A nanobody against a GP-PDE domain-containing protein from Ahrensia

An aspartate on a helix of the target, its carboxylate ready to accept hydrogen bonds, was the landmark of this site. The target was a GP-PDE domain-containing protein from Ahrensia, possibly represented by a single domain, and the binder was a 114-residue nanobody. All structures and binding effects described here were computed, and none was measured.

Target sequence: MSDLSFLTRSPIAHRGLHDGNKAVFENSMAAMLAAVEHGYAIELDVQLSGDDRAMVFHDSKLGRVTANQNPVKALKASELAEITLGGTSDVVNTLEEVLHAVNGKVSVVIEMKGDGNQADAERLARAVAGAVEDYNGEVAVMSFEHDLLQAFRATGSKCPLGLTALGVDDAALEKHRAALDYGIEFVSFYVKELPNAFVSEVREIHKMPVITWTVRTQDDVALTNQYADQMTFEGFLP

Starting nanobody: QVQLVETGGGLVQPGGSLRLSCTASGFTLSKSTNTWYRQAPGKQRELVAVIRNFYPQENYTDSVRGRFTISRDNTKNMVYLQMNSLKPEDTAVYYCNVYTKGSWGQGTQVTVSS

The predicted pose of the binder on its target:
Amino acid sequence: MSDLSFLTRSPIAHRGLHDGNKAVFENSMAAMLAAVEHGYAIELDVQLSGDDRAMVFHDSKLGRVTANQNPVKALKASELAEITLGGTSDVVNTLEEVLHAVNGKVSVVIEMKGDGNQADAERLARAVAGAVEDYNGEVAVMSFEHDLLQAFRATGSKCPLGLTALGVDDAALEKHRAALDYGIEFVSFYVKELPNAFVSEVREIHKMPVITWTVRTQDDVALTNQYADQMTFEGFLP
Amino acid sequence: QVQLVETGGGLVQPGGSLRLSCTASGFTLSKSTNTWYRQAPGKQRELVAVIRNFYPQENYTDSVRGRFTISRDNTKNMVYLQMNSLKPEDTAVYYCNVYTKGSWGQGTQVTVSS
């Protein structure tokens, strides 16, 4: 069993330490380096490029935070590297570029974003497994998508794997429990739905850490302190 | 369709022992995490013990740790719950389950009473 104390040691900056996409954009190199400077762990998102690279970007399409309206997977990594975030000089980076810049100074939690296509899930999982294989820092990988969890474990990577989840109706709880068969070692759960039976079972019976997302208020901090083990935060300095 | 059948319950004195058995048809138990749940009258069903298809192999809720042992016999496709040092608060209907399929059987009643 992996030592996962790094997941709970420090608050985790959601998409790096950004300022709400004003001067420092989410998932930018500047946001990553700001998290390093403050000693926060980093959560970041990865999407598959057209040439099968793991690109650090949250949405499937570029248009919310760039002038480009294309899907991420429509462009090669080299084309994405020329696209600026808002009016800043930051560009869309590969996962490898971000990991190299972080250089093991803080923990990194990588969320893989699925598109519903099994072949793309396999390609993204391989790209992420390759990027973390020789990385000497503390790193973990997670996803909402069960196909990505299974695809990542199938790569043979020993990197810690987690479930990102929300939903507390009976069907959702059963779906979350099924993910335990994919070799997950931690859970990242929506803070507004604490407490719940799945998180209680994970912490108390399975003895796995639970981190929360996305903590934005002191009420969210209180829920995390009471029912979980660490927060993924945004919009304040904990 | 997965079908799970629990047996081995009964009436037992405090401090006594019982061994519950769970058989499965339509599913190979070693392919999924196997669980024992219990439900006392007027309470919600609670997870008691797990034996996982991944590391770590076995774990328990704190109230039964050291007294209950979950085990699996892959040759017979059966999972067991050995319950020792039974207490009145262990009185419940006990159910086995697998995470891959959420079907519930009838369960088996355990009553701990002097």

Residues were numbered sequentially along each chain, without an antibody scheme. In the starting model, the aspartate, Asp181, formed hydrogen bonds with the binder's Ser32 and Thr33 in CDR1 and Thr100 in CDR3. Binder Tyr99 lay against target Arg177, Leu180 and His206. The binder's Leu47, Val50 and Asn59 gathered around target Ile205, while its Asp62 formed a salt bridge with target Lys207. Each variant was built on and compared with the best design so far, called the reference.

Variant 1. In this binder, N53K was predicted to boost binding greatly. Asn53 in CDR2 had made no steady contact, whereas lysine rested against target Asp181. Binder Phe54 also gained contact with target Asp181 and Tyr182, and binder Tyr55 with target Glu185. A long, positively charged side chain plausibly suited this acidic patch. The replacement was carried forward.

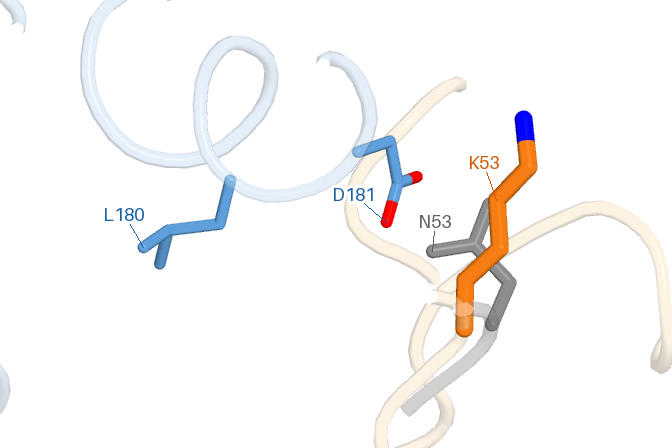
N53K is shown beside target Leu180 and Asp181, with the old side chain gray, the new one orange and the target's residues blue. The close-ups each come from a single predicted structure, whose polar contacts are dashed; the text counts only contacts that most of the models share.

Variant 2. Introducing Y55F and Y99L sharply lowered predicted binding. Tyr55 in CDR2 had touched target Met1 and Glu185, and Tyr99 in CDR3 had combined its packing with a hydrogen bond to target His206. The variant could not be placed reliably on the target. Losing the ring and hydroxyl of Tyr99 was a plausible cause, but the two replacements were not separated. Neither was kept.

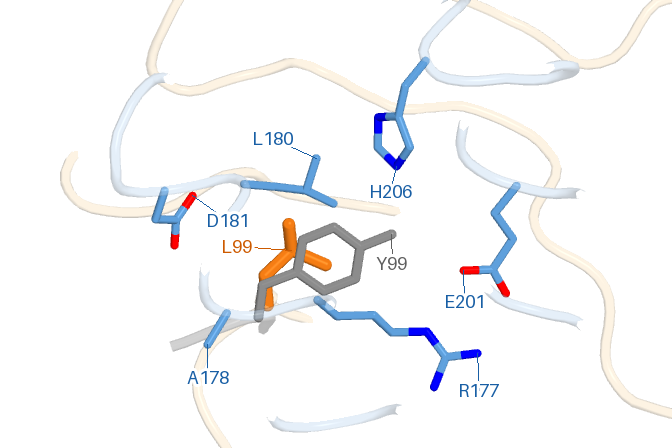
Y99L is shown among target Arg177, Leu180, Asp181 and His206.

Variant 3. In silico, F54E lowered affinity for the target. The CDR2 phenylalanine had covered target Asp181, Tyr182 and Gly183, but glutamate found no lasting partner. Binder Arg52 also lost its hold on target His206, and binder Tyr55 left target Met1. Exchanging a nonpolar surface for a negative charge probably cost packing and invited repulsion from Asp181. Phe54 stayed.

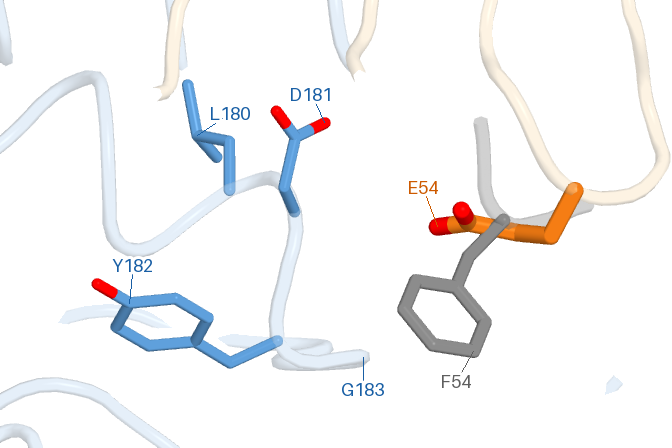
F54E is shown beside target Asp181, Tyr182 and Gly183.

Variant 4. Relative to the reference, Y99W made the nanobody a far poorer predicted binder. Tyrosine had fitted against target Arg177, Leu180 and His206, whereas tryptophan gave no dependable model of the complex. An aromatic ring alone was apparently insufficient: the indole may have been too broad, and it had no hydroxyl to offer His206. The reference stood.

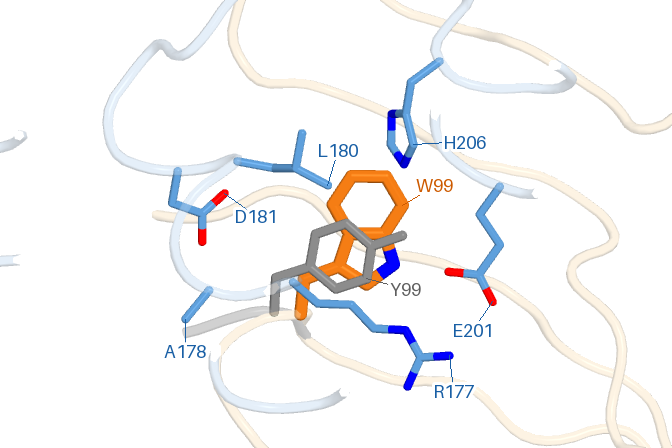
Y99W, laid onto the earlier design's pose, is shown with target Arg177, Leu180 and His206.

Variant 5. T100S seemed to enhance affinity in the calculations. Serine kept the backbone hydrogen bond from this CDR3 position to target Asp181 but lacked the one made by the threonine side chain. The contacts therefore did not explain the gain, although removing a methyl group may have let the loop sit more comfortably. This variant became the reference.

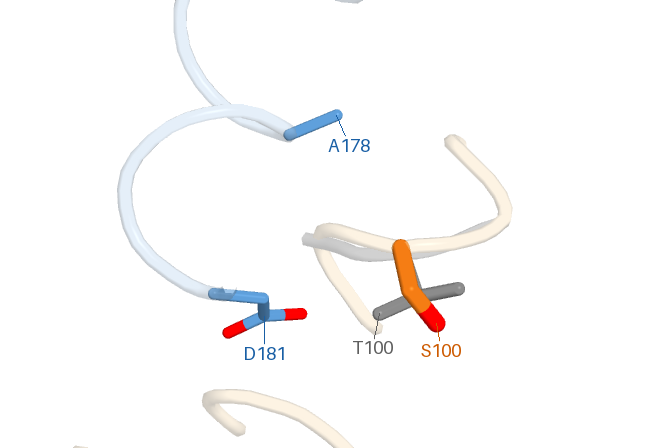
T100S is shown beside target Ala178 and Asp181.

Variant 6. In this binder, T33N with S100T greatly reduced computed binding. Asn33 in CDR1 preserved the hydrogen bonds to target Asp181 and added one to the backbone of target Leu180, while Thr100 regained its side-chain bond to Asp181. Binder Lys53 exchanged its packing against the aspartate for a bond to that residue's backbone. The added hydrogen bonds did not account for the decline. The reversion undid an earlier gain, but each replacement's share remained unknown, and both were dropped.

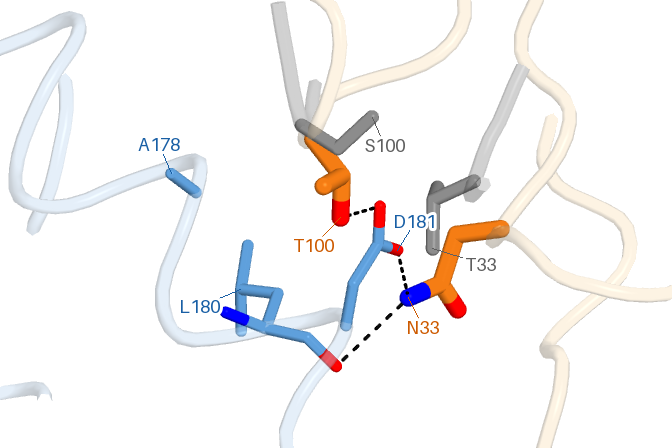
T33N and S100T are shown with target Ala178, Leu180 and Asp181.

Variant 7. Introducing F54V, E58I and K101E raised predicted binding. Of the phenylalanine's partners, valine retained only target Gly183. Positions 58 in CDR2 and 101 in CDR3 made no steady contact before or after. Binder Arg52 moved its hydrogen bond from the backbone of target His206 to that of Ile184, and binder Ser100 lost its bond to target Asp181. These shifts offered no clear explanation, and no single replacement could be credited. All three were adopted.

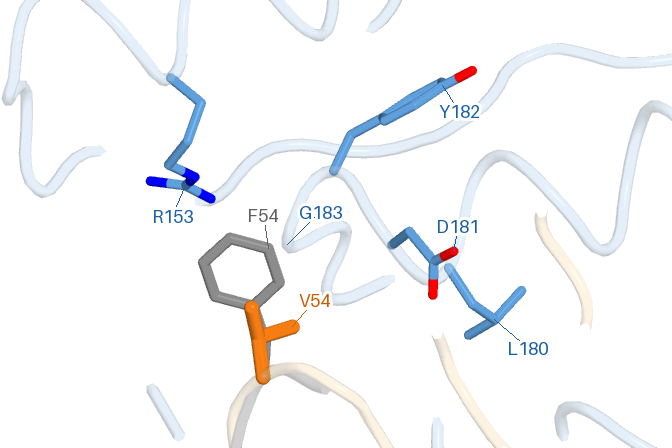
F54V is shown near target Arg153, Asp181, Tyr182 and Gly183.

Variant 8. In silico, V54L left affinity about the same. Leucine leaned on target Tyr182 where valine had met Gly183, and binder Arg52 lost its bond to the backbone of target Ile184. The position appeared to accept either aliphatic side chain, each finding a neighboring piece of surface. Val54 was retained.

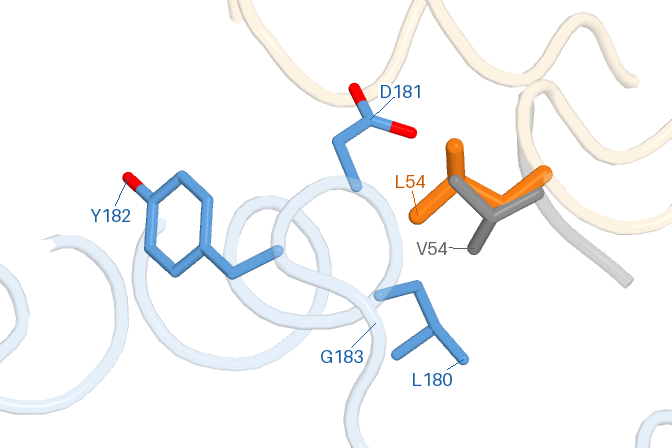
V54L is shown alongside target Asp181, Tyr182 and Gly183.

Variant 9. Relative to the reference, Y55T gave a roughly equivalent predicted binder. The tyrosine had rested on Met1 at the start of the target chain, and the shorter threonine held no contact. That packing presumably contributed little, so the large ring could go without evident cost. The reference was unchanged.

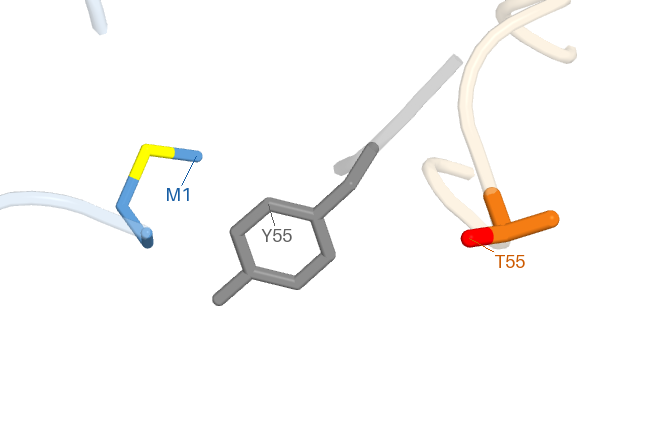
Y55T is shown near target Met1.

Variant 10. S32Y seemed to diminish modelled affinity severely. The small CDR1 serine had hydrogen-bonded to target Asp181, whereas tyrosine merely lay against it. Binder Lys53 lost contact with Asp181 and binder Val50 with target His206, although binder Ser100 gained hydrogen bonds to the aspartate. The bulky ring probably disturbed the arrangement of polar groups around the carboxylate. Ser32 was kept.

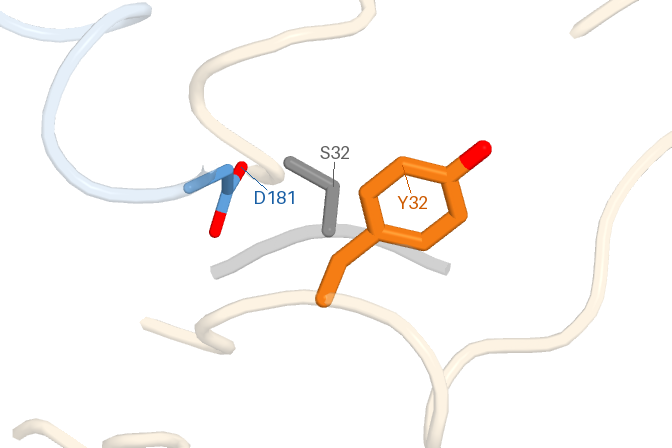
S32Y is shown beside target Asp181.

Variant 11. In this binder, Y55D did not appreciably alter predicted binding. Aspartate gave up the tyrosine's contact with target Met1 and found no other, while the binder's framework Trp104 came to rest on target Glu174. As with threonine, the result suggested that position 55 did not need a hydrophobic side chain. The reference remained in place.

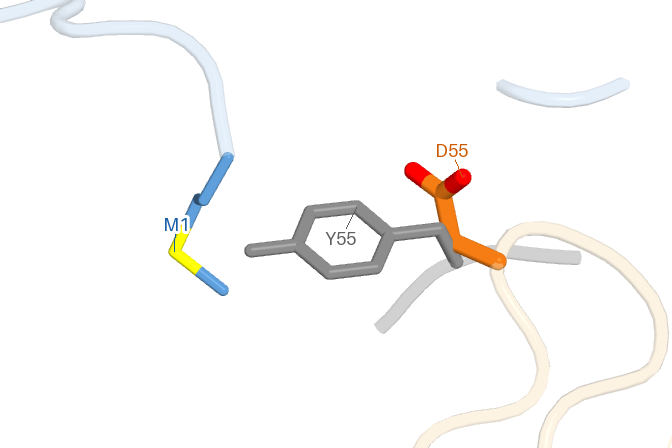
Y55D is shown near target Met1.

Variant 12. Introducing T33I and S100G lowered computed binding steeply. Thr33 had bonded to target Asp181 through both backbone and side chain, while Ser100 had only grazed target Ala178 and Asp181. No trustworthy bound arrangement emerged for the variant. Isoleucine removed a hydroxyl and glycine may have loosened CDR3, so either or both could have been responsible. The pair was discarded.

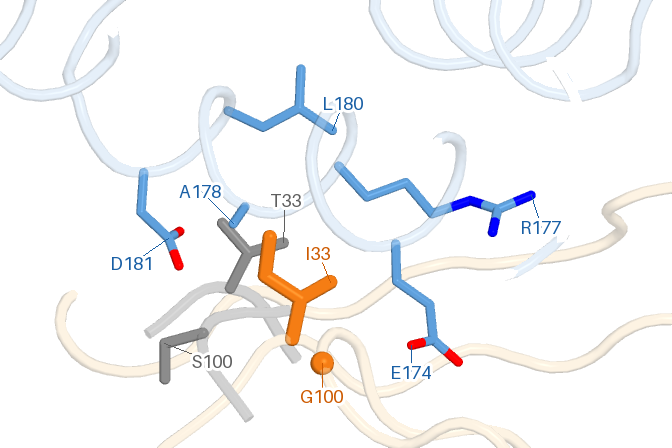
T33I and S100G are shown with target Ala178, Leu180 and Asp181.

Variant 13. In silico, G102L lowered affinity by a wide margin. The CDR3 glycine had just brushed target Glu174. Leucine packed against that residue, but the binder's framework Tyr37 lost its hydrogen bond and packing with target Glu201. The added bulk may have shifted the binder, or the loop may have needed a backbone shape that glycine adopts readily. Gly102 stayed.

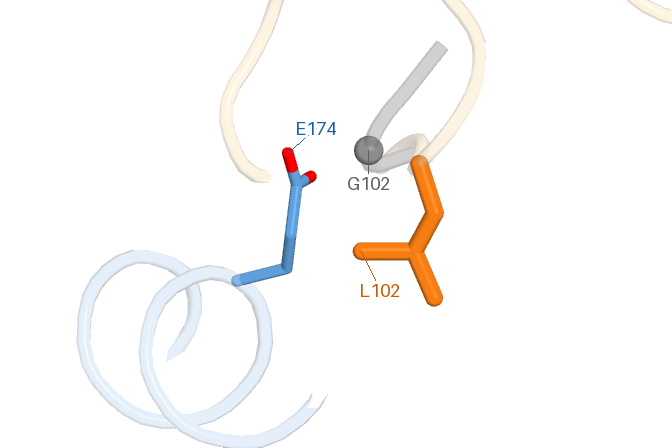
G102L is shown beside target Glu174.

Variant 14. Relative to the reference, Y55D with P56G made the nanobody a better predicted binder. Position 55 again lost target Met1, neither proline nor glycine at 56 held a steady contact, and binder Arg52 lost its bond to the backbone of target Ile184. Because Y55D alone had been neutral, the gain pointed to P56G, by itself or together with the aspartate. No new contact explained it, though glycine may have relaxed CDR2. Both replacements were carried forward.

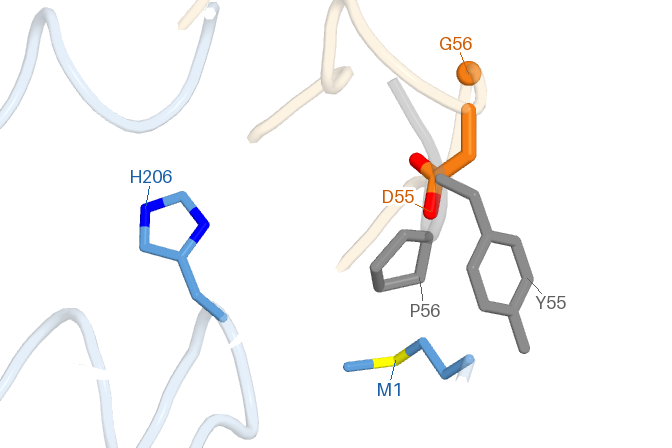
Y55D and P56G are shown with target Met1 and His206.

Variant 15. T33N, K53N and E101K together seemed to diminish predicted affinity greatly. Asn33 again added a bond to the backbone of target Leu180. Asn53 bonded to the backbone of target Asp181 in place of the lysine's packing, and Lys101 lacked the glutamate's faint contact with target Glu174. Binder Ser32 and Val54 both lost contact with Asp181. Giving up Lys53 probably contributed, given its earlier benefit, but the effects were not isolated. None of the three was kept.

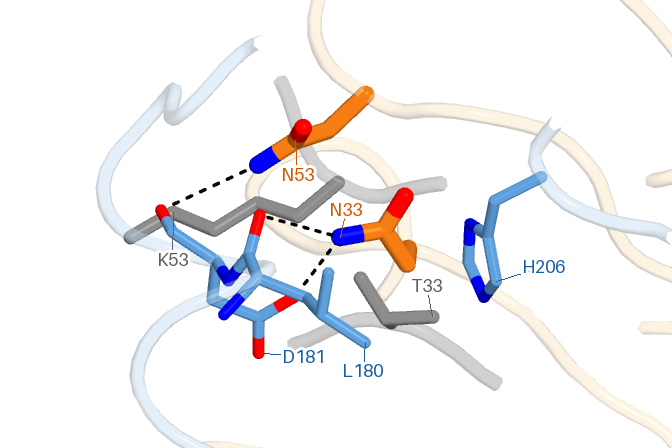
T33N and K53N are shown with target Leu180, Asp181 and His206.

Variant 16. In this binder, Y99R was predicted to reduce binding drastically. The tyrosine's seat against target Arg177, Leu180 and His206 gave way to a complex too uncertain to interpret. Like leucine and tryptophan, arginine presumably could not reproduce the fit of a phenol ring, and its charge may also have been unwelcome near Arg177. Tyr99 was retained.

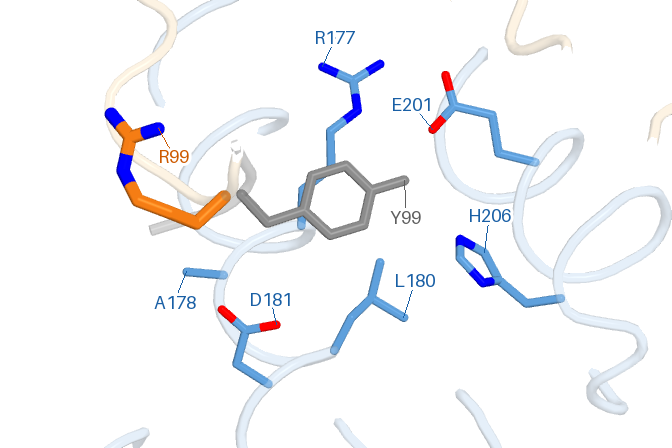
Y99R is shown among target Arg177, Leu180, Glu201 and His206.

The best design overall was variant 14, which carried N53K, F54V, Y55D, P56G, E58I, T100S and K101E. It was predicted to bind far better than the starting nanobody, and its interface was modelled with confidence.

Final nanobody: QVQLVETGGGLVQPGGSLRLSCTASGFTLSKSTNTWYRQAPGKQRELVAVIRKVDGQINYTDSVRGRFTISRDNTKNMVYLQMNSLKPEDTAVYYCNVYSEGSWGQGTQVTVSS

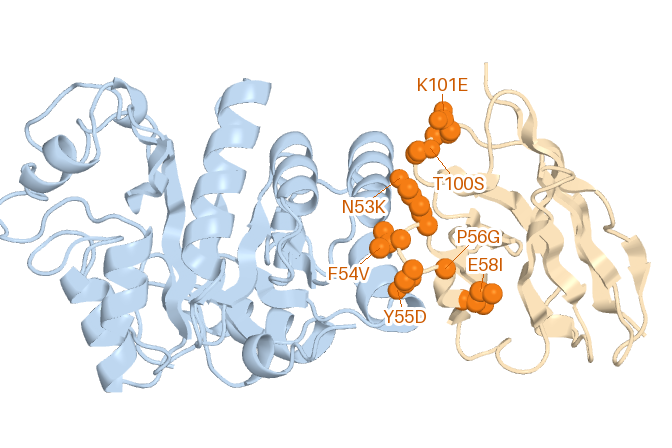
The whole final complex is shown with the target pale blue, the binder pale orange and the side chains that differ from the start as orange spheres.

The predictions favored a binder that surrounded target Asp181 with small hydroxyl side chains at positions 32 and 33 and a lysine at 53, and that set Tyr99 against target Arg177, Leu180 and His206. They preferred serine to threonine at binder position 100, a nonpolar residue at 54 and glycine at 102. Position 55 was permissive, and glycine at 56 was favored alongside Asp55. The rest of the final interface was never varied: binder Leu47, Val50, Asn59 and Thr61 lay around target Ile205 and His206, while binder Tyr37 hydrogen-bonded to target Arg177 and Glu201, and binder Trp104 to target Glu174.

The predictions disfavored bulky residues at binder positions 32 and 102, a negative charge at 54, and every variant that replaced Tyr99 or Thr33, although Thr33 was only changed together with other residues. Extra hydrogen bonds around the target's aspartate did not ensure better predicted binding, which appeared to depend more on the size and fit of the groups that approached it.